# A minibinder against the endoribonuclease YbeY

A histidine, one of a cluster of three, marked one end of the site on YbeY, an endoribonuclease from a Chloroflexota bacterium. From there the site ran across exposed strands to an aromatic loop.

Target sequence: MILIIVQENFRELVADQILTSAAEAVLLECEVQDSPSLLVRITDDEELKSLNLQYRGINKTTDVLSFPTDFTDPDLESRYLGDIVISYSRAEEQAQKRGHFIEAELQLLVVHGVLHLLGYDHGELKEKEEMWSIQSRILGKLGLDIDVEDK

Starting minibinder: MSSEQKEKAKEIVDEFYDYLLENPKDKSNEELLEYKKELVKKLDADPSVLFFIYGILTRGKAYV

Predicted structure:
Amino acid sequence: MILIIVQENFRELVADQILTSAAEAVLLECEVQDSPSLLVRITDDEELKSLNLQYRGINKTTDVLSFPTDFTDPDLESRYLGDIVISYSRAEEQAQKRGHFIEAELQLLVVHGVLHLLGYDHGELKEKEEMWSIQSRILGKLGLDIDVEDK
Amino acid sequence: MSSEQKEKAKEIVDEFYDYLLENPKDKSNEELLEYKKELVKKLDADPSVLFFIYGILTRGKAYV
């Protein structure tokens, strides 16, 4: 189950369906077959800054944080991949800077976040190229013409 | 999960994040989990809601 939680201040600005569609597109592209659960939370810069400080030791906001888990609960009949937390304000600023709509930026950040939950990373050049390649294919299948050299 | 249970889950997640961020350094993972259990009980939510936010509650590495 893909659970979408939009903070009250942004509820009227975000359609859950665009976020679930992005997450499902990742699971499909990566051939994930067990129908896992995950959380996408849309919130503000203050929440992201606090989480980034607490969990990464960095006293700055960010656009997205992904919290993968190795947890498997036999009673759930499915695994939990983890949490994705997105700053609406950072996504809006980045969408404006990159010249596309907020919805496209939010879908990019969900795709990026779910790839992290699946164990992709971009710390080394080869890992970055693989993750970027998969990310670009998924965005193309969502109908997004987005060039994201730095995500 | 029913539409009613999804709305309860949304409320629990919102209240939990507010609690987490109020004084984040003063709360252990055990205290955070106990607070989430209290919210699930208070709102008569499905116990499966307890599995959301496990990424944050595990001493997991956060990624950007």
């Amino acid at each position: 189950m893909i659970l979408i939680i939009v903070q009250e201040n942004f509820r009227e600005l975000v359609a859950d369906q665009i976020l679930t569609s992005a997450a499902e597109a990742v699971l499909l592209e990566c051939e994930v077959q067990d129908s896992p659960s995950l959380l996408v939370r849309i919130t503000d810069d203050e929440e992201l800054k606090s989480l980034n400080l607490q969990y990464r030791g960095i006293n700055k906001t960010t656009d997205v944080l992904s919290f993968p888990t190795d947890f498997t609960d036999p009673d759930l009949e499915s695994r939990y991949l983890g949490d994705i937390v997105i700053s609406y304000s950072r996504a809006e600023e980045q969408a404006q800077k990159r010249g596309h709509f907020i919805e496209a930026e939010l879908q990019l950040l969900v795709v990026h976040g779910v790839l992290h939950l699946l164990g992709y990373d971009h710390g080394e050049l080869k890992e970055k190229e693989e993750m970027w390649s998969i990310q670009s294919r998924i965005l193309g299948k969502l109908g997004l013409d987005i060039d994201v050299e730095d995500k | 999960m029913s539409s009613e249970q999804k709305e309860k889950a949304k409320e629990i997640v919102d209240e939990f994040y507010d609690y987490l961020l109020e004084n984040p350094k003063d709360k252990s993972n055990e205290e955070l989990l106990e607070y989430k259990k209290e919210l699930v009980k208070k709102l008569d939510a499905d116990p499966s809601v307890l599995f959301f936010i496990y990424g944050i509650l595990t001493r997991g590495k956060a990624y950007v």

All structures were modelled, and whether a swap raised, lowered or preserved binding was computed rather than measured. Each trial modified the incumbent, the best design up to that point, and was compared with it.

## The first helix and the target's strands

Trial 1 changed A to E at position 9, which produced weaker predicted binding. The alanine, in the binder's first helix, had grazed target L3 and I5. The glutamate variant could not be placed reliably, perhaps because a charge suited those hydrophobic neighbours poorly.

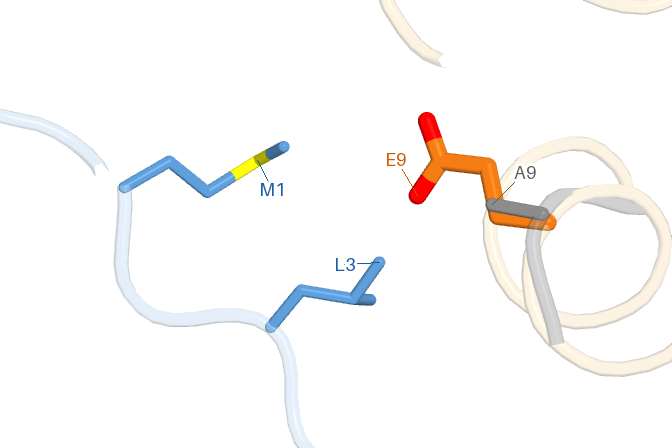
A to E at position 9 near target M1 and L3, with the old side chain gray, the new one orange and target residues blue. These views use one predicted model apiece and draw its polar contacts as dashes; a bond that most other predictions lack is treated as absent in the text.

Trial 2 combined D to E at position 14, Y to E at 17 and K to Q at 61. Predicted affinity fell sharply. Binder D14 had formed a salt bridge with target R41, binder Y17 had rested against target R41, E47 and V85, and binder K61 was peripheral. No dependable model emerged. Replacing a ring with an acid beside target E47 was a plausible cause, though not an isolated one.

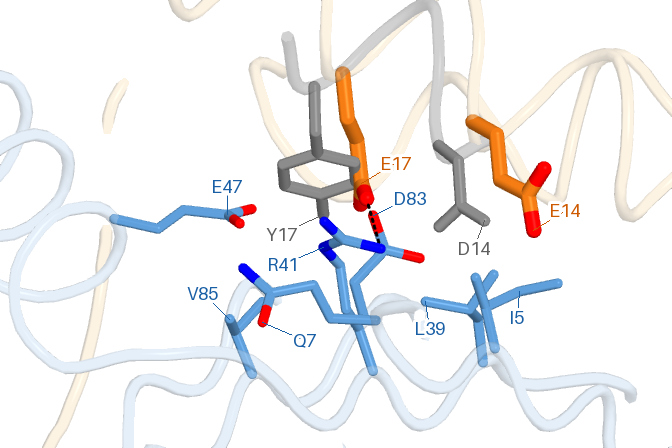
D to E at position 14 and Y to E at 17, with target I5, R41, E47 and V85.

## The third helix and the tail

Trial 3, E to A at position 7, I to L at 56 and A to E at 62, weakened predicted affinity. Position 7 made no lasting contact either way. Binder L56 kept the isoleucine's contacts with target Y55 and F67 but lost its backbone hydrogen bond to D83. In the tail, binder E62 added target Y55 to the alanine's partners, R56 and F67. Binder K10 also lost its salt bridge to target D16, so the cost could not be traced to one swap.

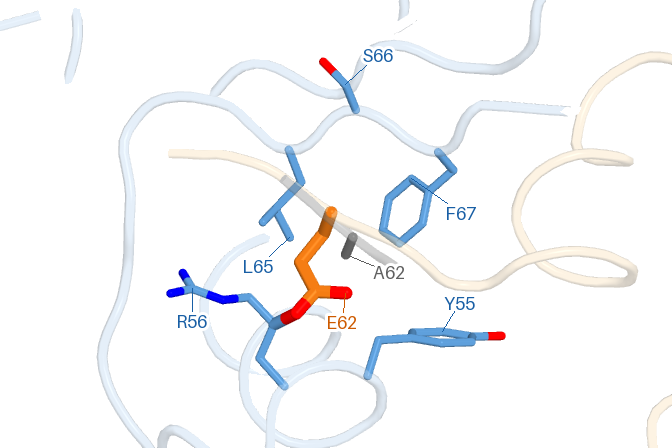
A to E at position 62, with target Y55, R56 and F67.

Under trial 4's swaps, F to Y at position 51, Y to M at 54 and G to W at 55, modelled binding was roughly preserved. Binder Y51 retained target D73 and L76 but lost F71, while binder M54 still met target F71 and Y80. Where glycine had offered little, the tryptophan lay against target Y55 and F67 and hydrogen-bonded to D83. Binder I56 lost those same partners, suggesting an even exchange. The incumbent stayed.

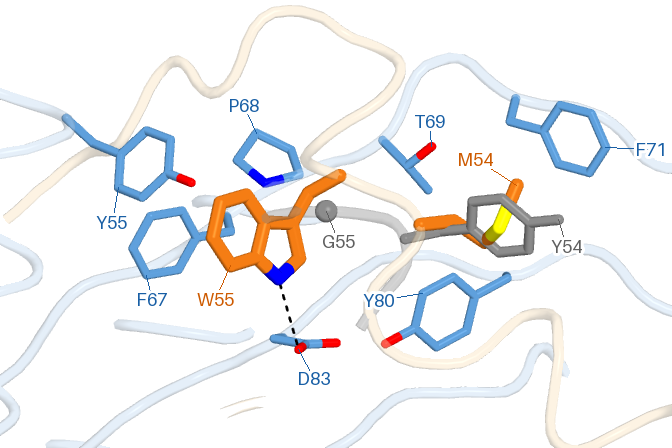
Y to M at position 54 and G to W at 55, with target Y55, F67, F71, Y80 and D83.

## The binder's N-terminus and the strand surface

Trial 5 tested M to Y at position 1. Predicted affinity worsened. The binder's methionine had touched the target's own M1, and with tyrosine the complex became uncertain. A flexible side chain may have fitted better than a rigid ring.

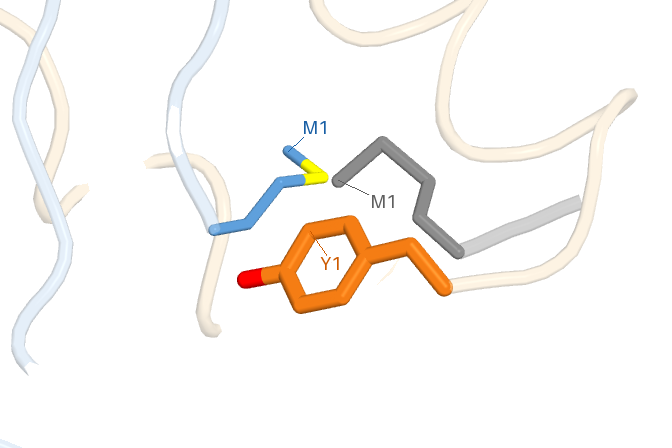
M to Y at position 1, beside target M1.

Trial 6 changed I to R at position 53, and the result was weaker computed binding. The backbone of binder I53 had hydrogen-bonded to target Y80 and D83. Arginine held no stable contact, and binder Y54 slipped off target Y80. The long, charged side chain may have unsettled this part of the third helix.

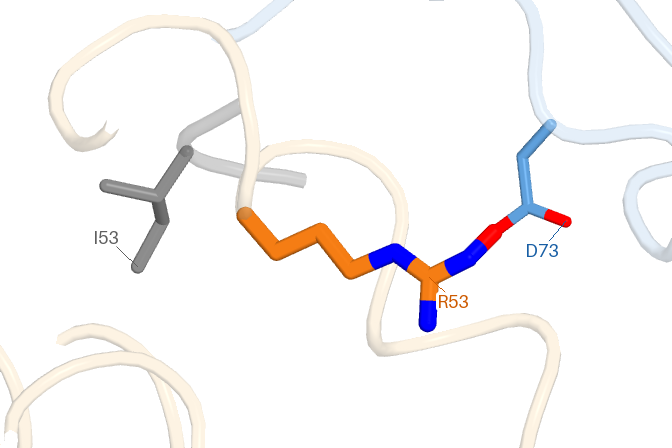
I to R at position 53 near target D73, with the old binder laid onto the new pose.

Trial 7 brought K to W at position 10, L to Y at 21 and K to L at 61. Predicted affinity went down. Binder K10 had touched target I5 and paired with D16, and binder L21 had leaned on target E47, S50 and L51. Tryptophan could not supply that salt bridge, but without a trustworthy pose the cause remained open.

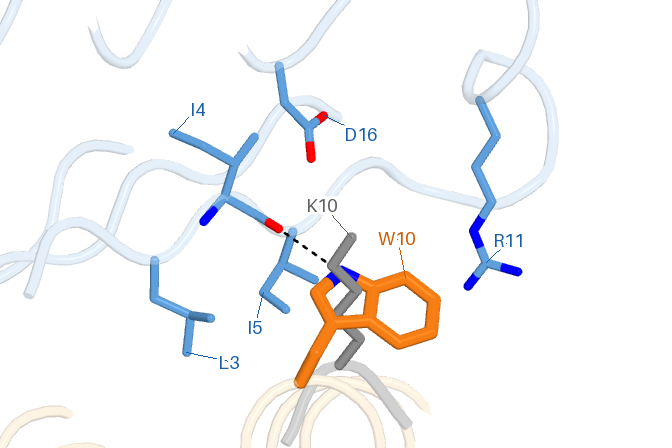
K to W at position 10, with target L3, I5, R11 and D16.

## The aromatic contacts

In trial 8, Y to F at position 63 left predicted affinity about as it was. Both rings sat against target P68, H116 and D121, and both residues made a backbone-to-backbone hydrogen bond with target S66. The hydroxyl appeared dispensable, though removing it did not displace the incumbent.

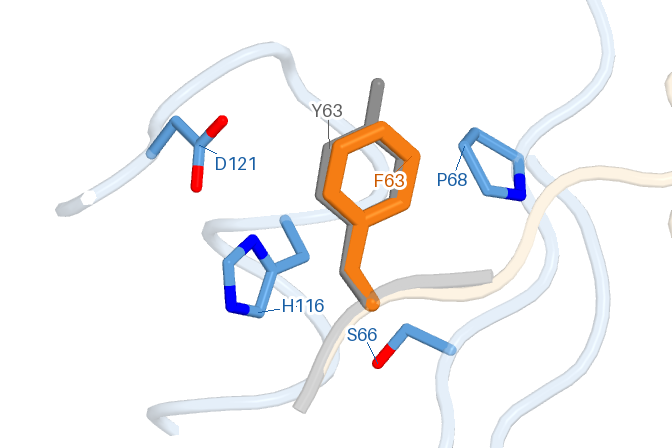
Y to F at position 63, with target S66, P68, H116 and D121.

Trial 9 joined Y to E at position 17, F to W at 51 and K to W at 61. Modelled binding was impaired. Binder F51 had lain against target F71, D73 and L76, but the variant's placement was too uncertain to show what tryptophan did there. As in trial 2, the loss of binder Y17 was a suspect without being tested alone.

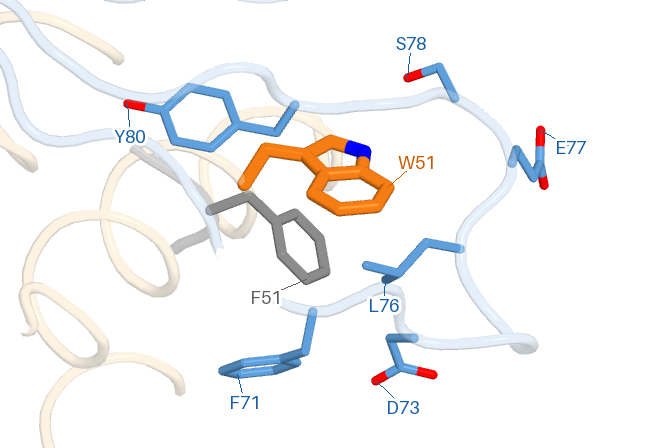
F to W at position 51, with target F71, D73, L76 and Y80.

Trial 10 tested Y to F at position 54. Predicted affinity was maintained, and so was the incumbent. Phenylalanine met target F71 and Y80 just as tyrosine had. Together with the methionine of trial 4, this suggested that nonpolar bulk was enough there.

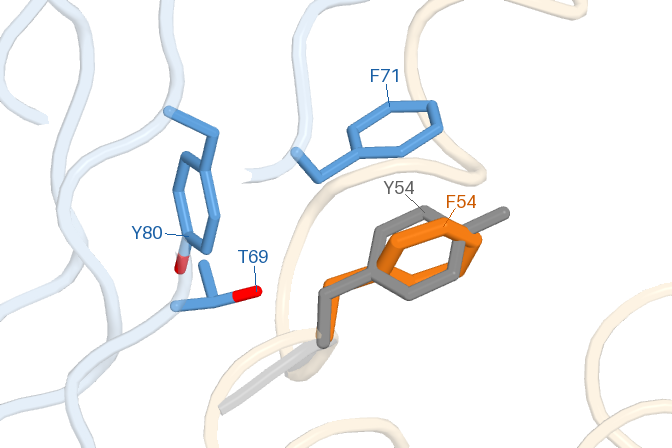
Y to F at position 54, with target T69, F71 and Y80.

## The tail and the first helix

Trial 11 changed K to E at position 61, producing essentially unaltered predicted binding. Either residue only skimmed target S66, F67 and P68, although binder Y63 lost touch with target D121. Tolerance of a charge reversal suggested that position 61 contributed little. The swap was not kept.

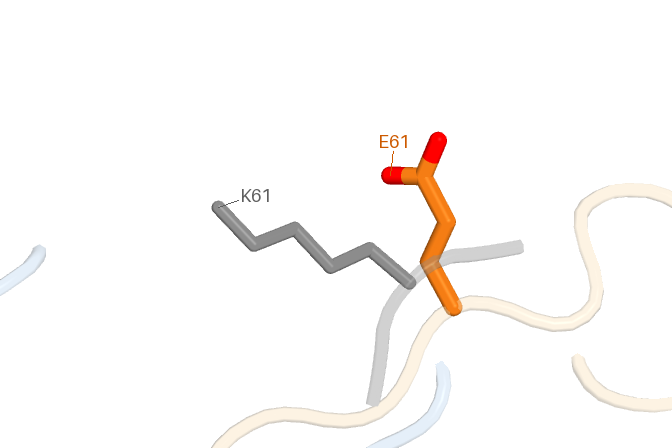
K to E at position 61, with no target residue close enough to be drawn.

Trial 12 combined P to N at position 24, I to Y at 53 and Y to W at 63. Predicted affinity stayed about level. Binder N24 gained a hydrogen bond to target Y55, and binder W63 reproduced the tyrosine's contacts. Unlike arginine, tyrosine at 53 kept the backbone bonds and also reached target L39 and R41. Binder Y17 and L21 lost target V85 and L51 respectively, perhaps offsetting the gains. The incumbent stood.

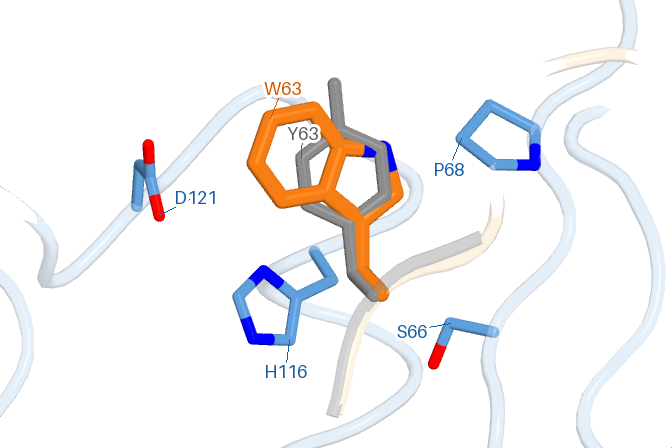
Y to W at position 63, with target S66, P68, H116 and D121.

Trial 13, E to I at position 7, K to L at 10 and D to E at 14, lowered predicted affinity. It altered both binder residues that formed salt bridges from the first helix, to target D16 and R41. Leucine had no charge to offer and glutamate lengthened the acid, but no reliable structure showed which mattered.

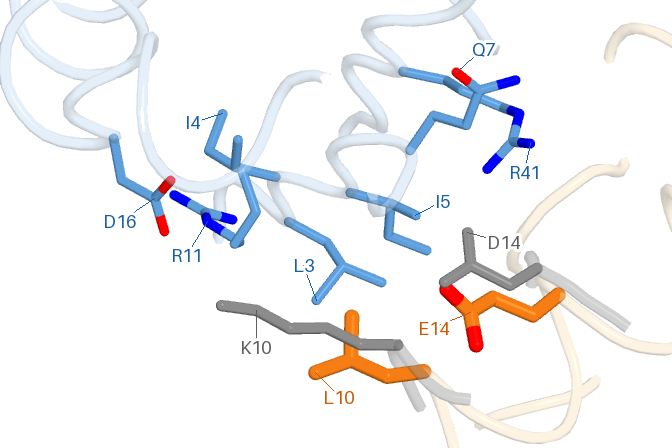
K to L at position 10 and D to E at 14, with target I5, R11, D16 and R41.

## The histidine cluster and the second helix

With trial 14's swaps, L to N at position 21, F to I at 51 and V to Q at 64, modelled binding was greatly improved. Binder Q64 kept the valine's backbone hydrogen bonds to target H112, H116 and H122, and its amide added hydrogen bonds to target R56 and T62. A polar side chain plausibly suited that polar corner. Binder I51 added target Y80, while binder N21 only brushed target R41 and E47.

The first helix also changed partners: binder Y17 left target E47 and V85 for I5 and L39, and binder D14 lost its bridge to target R41. All three swaps entered the new incumbent, sharing the credit.

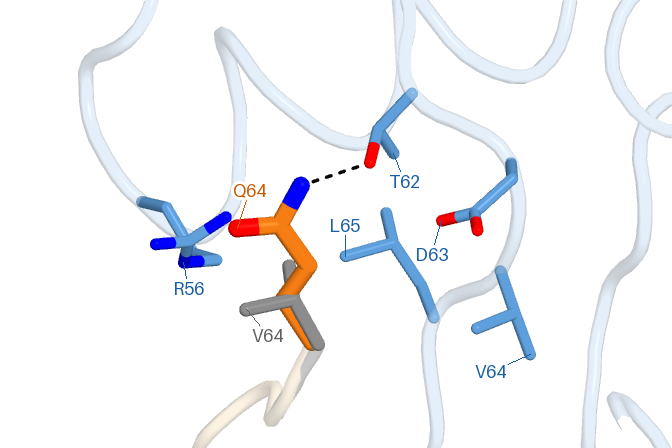
V to Q at position 64, with target R56, T62 and D63.

Trial 15 tested K to G at position 36. Predicted affinity improved, and the swap was carried forward. Neither residue, in the binder's second helix, made lasting contact with the target. Binder K6 and K10 gained target M1 and L3 respectively, but the contacts did not explain how glycine brought this about.

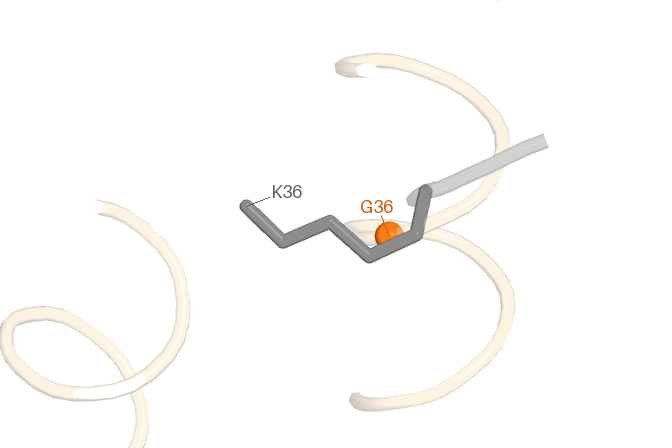
K to G at position 36, with no target residue close enough to be drawn.

## The aromatic loop and the strands

Trial 16 reversed an earlier swap with I to F at position 51, which gave much the same computed binding. The isoleucine by then touched target F71 and Y80, whereas phenylalanine reached F71, D73 and L76. This suggested that trial 14's gain owed more to position 21, 64 or both. Isoleucine stayed.

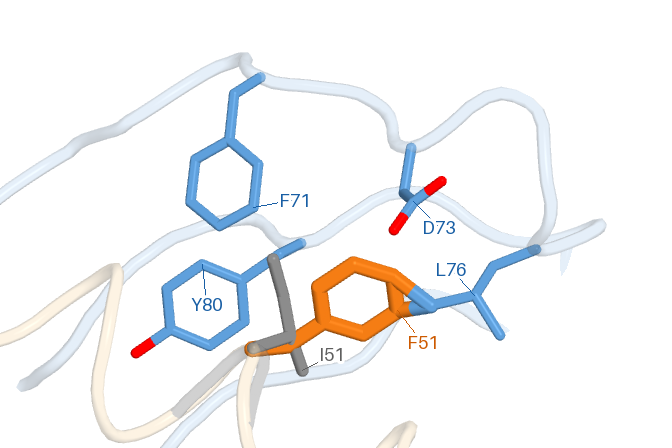
I to F at position 51, with target F71, D73, L76 and Y80.

Trial 17 combined V to F at position 13, R to V at 59 and G to M at 60. Predicted affinity dropped steeply. Binder R59 had lain against target Y55 and F67 and formed a salt bridge with D83; valine kept only F67. Binder F13 traded target L3 for R41, and binder M60, like glycine, hardly reached target Y55. The binder shifted, giving up the contacts gained in trial 15. The missing bridge and the crowding at 13 were both plausible causes.

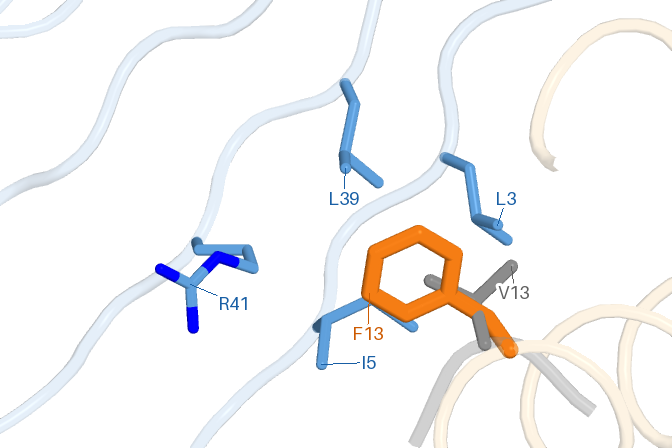
V to F at position 13, with target L3, I5, L39 and R41.

In trial 18, I to K at position 51 left predicted affinity roughly unchanged. Lysine retained target F71 and Y80, presumably through its hydrocarbon stem, and added hydrogen bonds to target S37 and S78. The cost of removing water from its charge may have cancelled that benefit. The incumbent held.

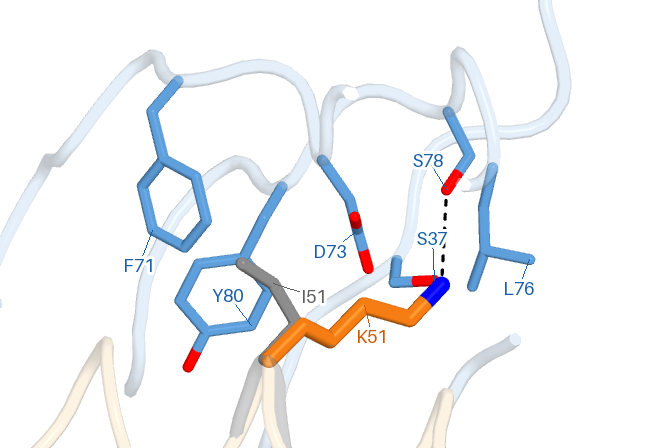
I to K at position 51, with target S37, F71, S78 and Y80.

## What the target wanted

The best design came from trial 15. It carried N21, G36, I51 and Q64, and was predicted to bind far better than the start.

Final sequence: MSSEQKEKAKEIVDEFYDYLNENPKDKSNEELLEYGKELVKKLDADPSVLIFIYGILTRGKAYQ

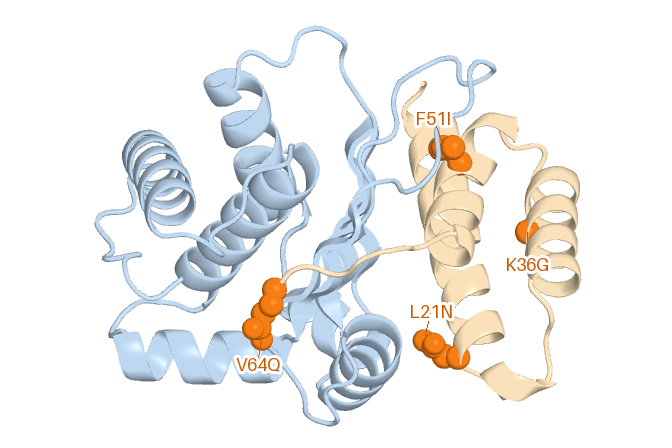
The final complex, with the target pale blue, the binder pale orange and side chains that differ from the start as orange spheres.

The predictions favored nonpolar cover over the target's strands, especially L3, I5 and L39, supplied by a compact binder V13 and aromatic Y17 and F52. Salt bridges accompanied it, from binder K10, D14 and R59 to target D16, R11 and D83 respectively, though none was tested alone.

In the tail, they favored an aromatic at binder position 63 and backbone hydrogen bonds to target S66 and the histidines. Amides at binder positions 64 and 21, hydrogen-bonded to target T62 and E47 respectively, arrived together with the largest gain, and glycine at 36 helped without direct contact. Binder position 54 accepted different bulky, uncharged residues, while 51 and 61 were permissive.

The swaps to avoid, by these predictions, were glutamate at binder position 9, tyrosine at 1 and arginine at 53. Glutamate at 14 or 17, bulk at 13 and loss of the positive charge at 10 or 59 were also suspect, but only as members of combined swaps.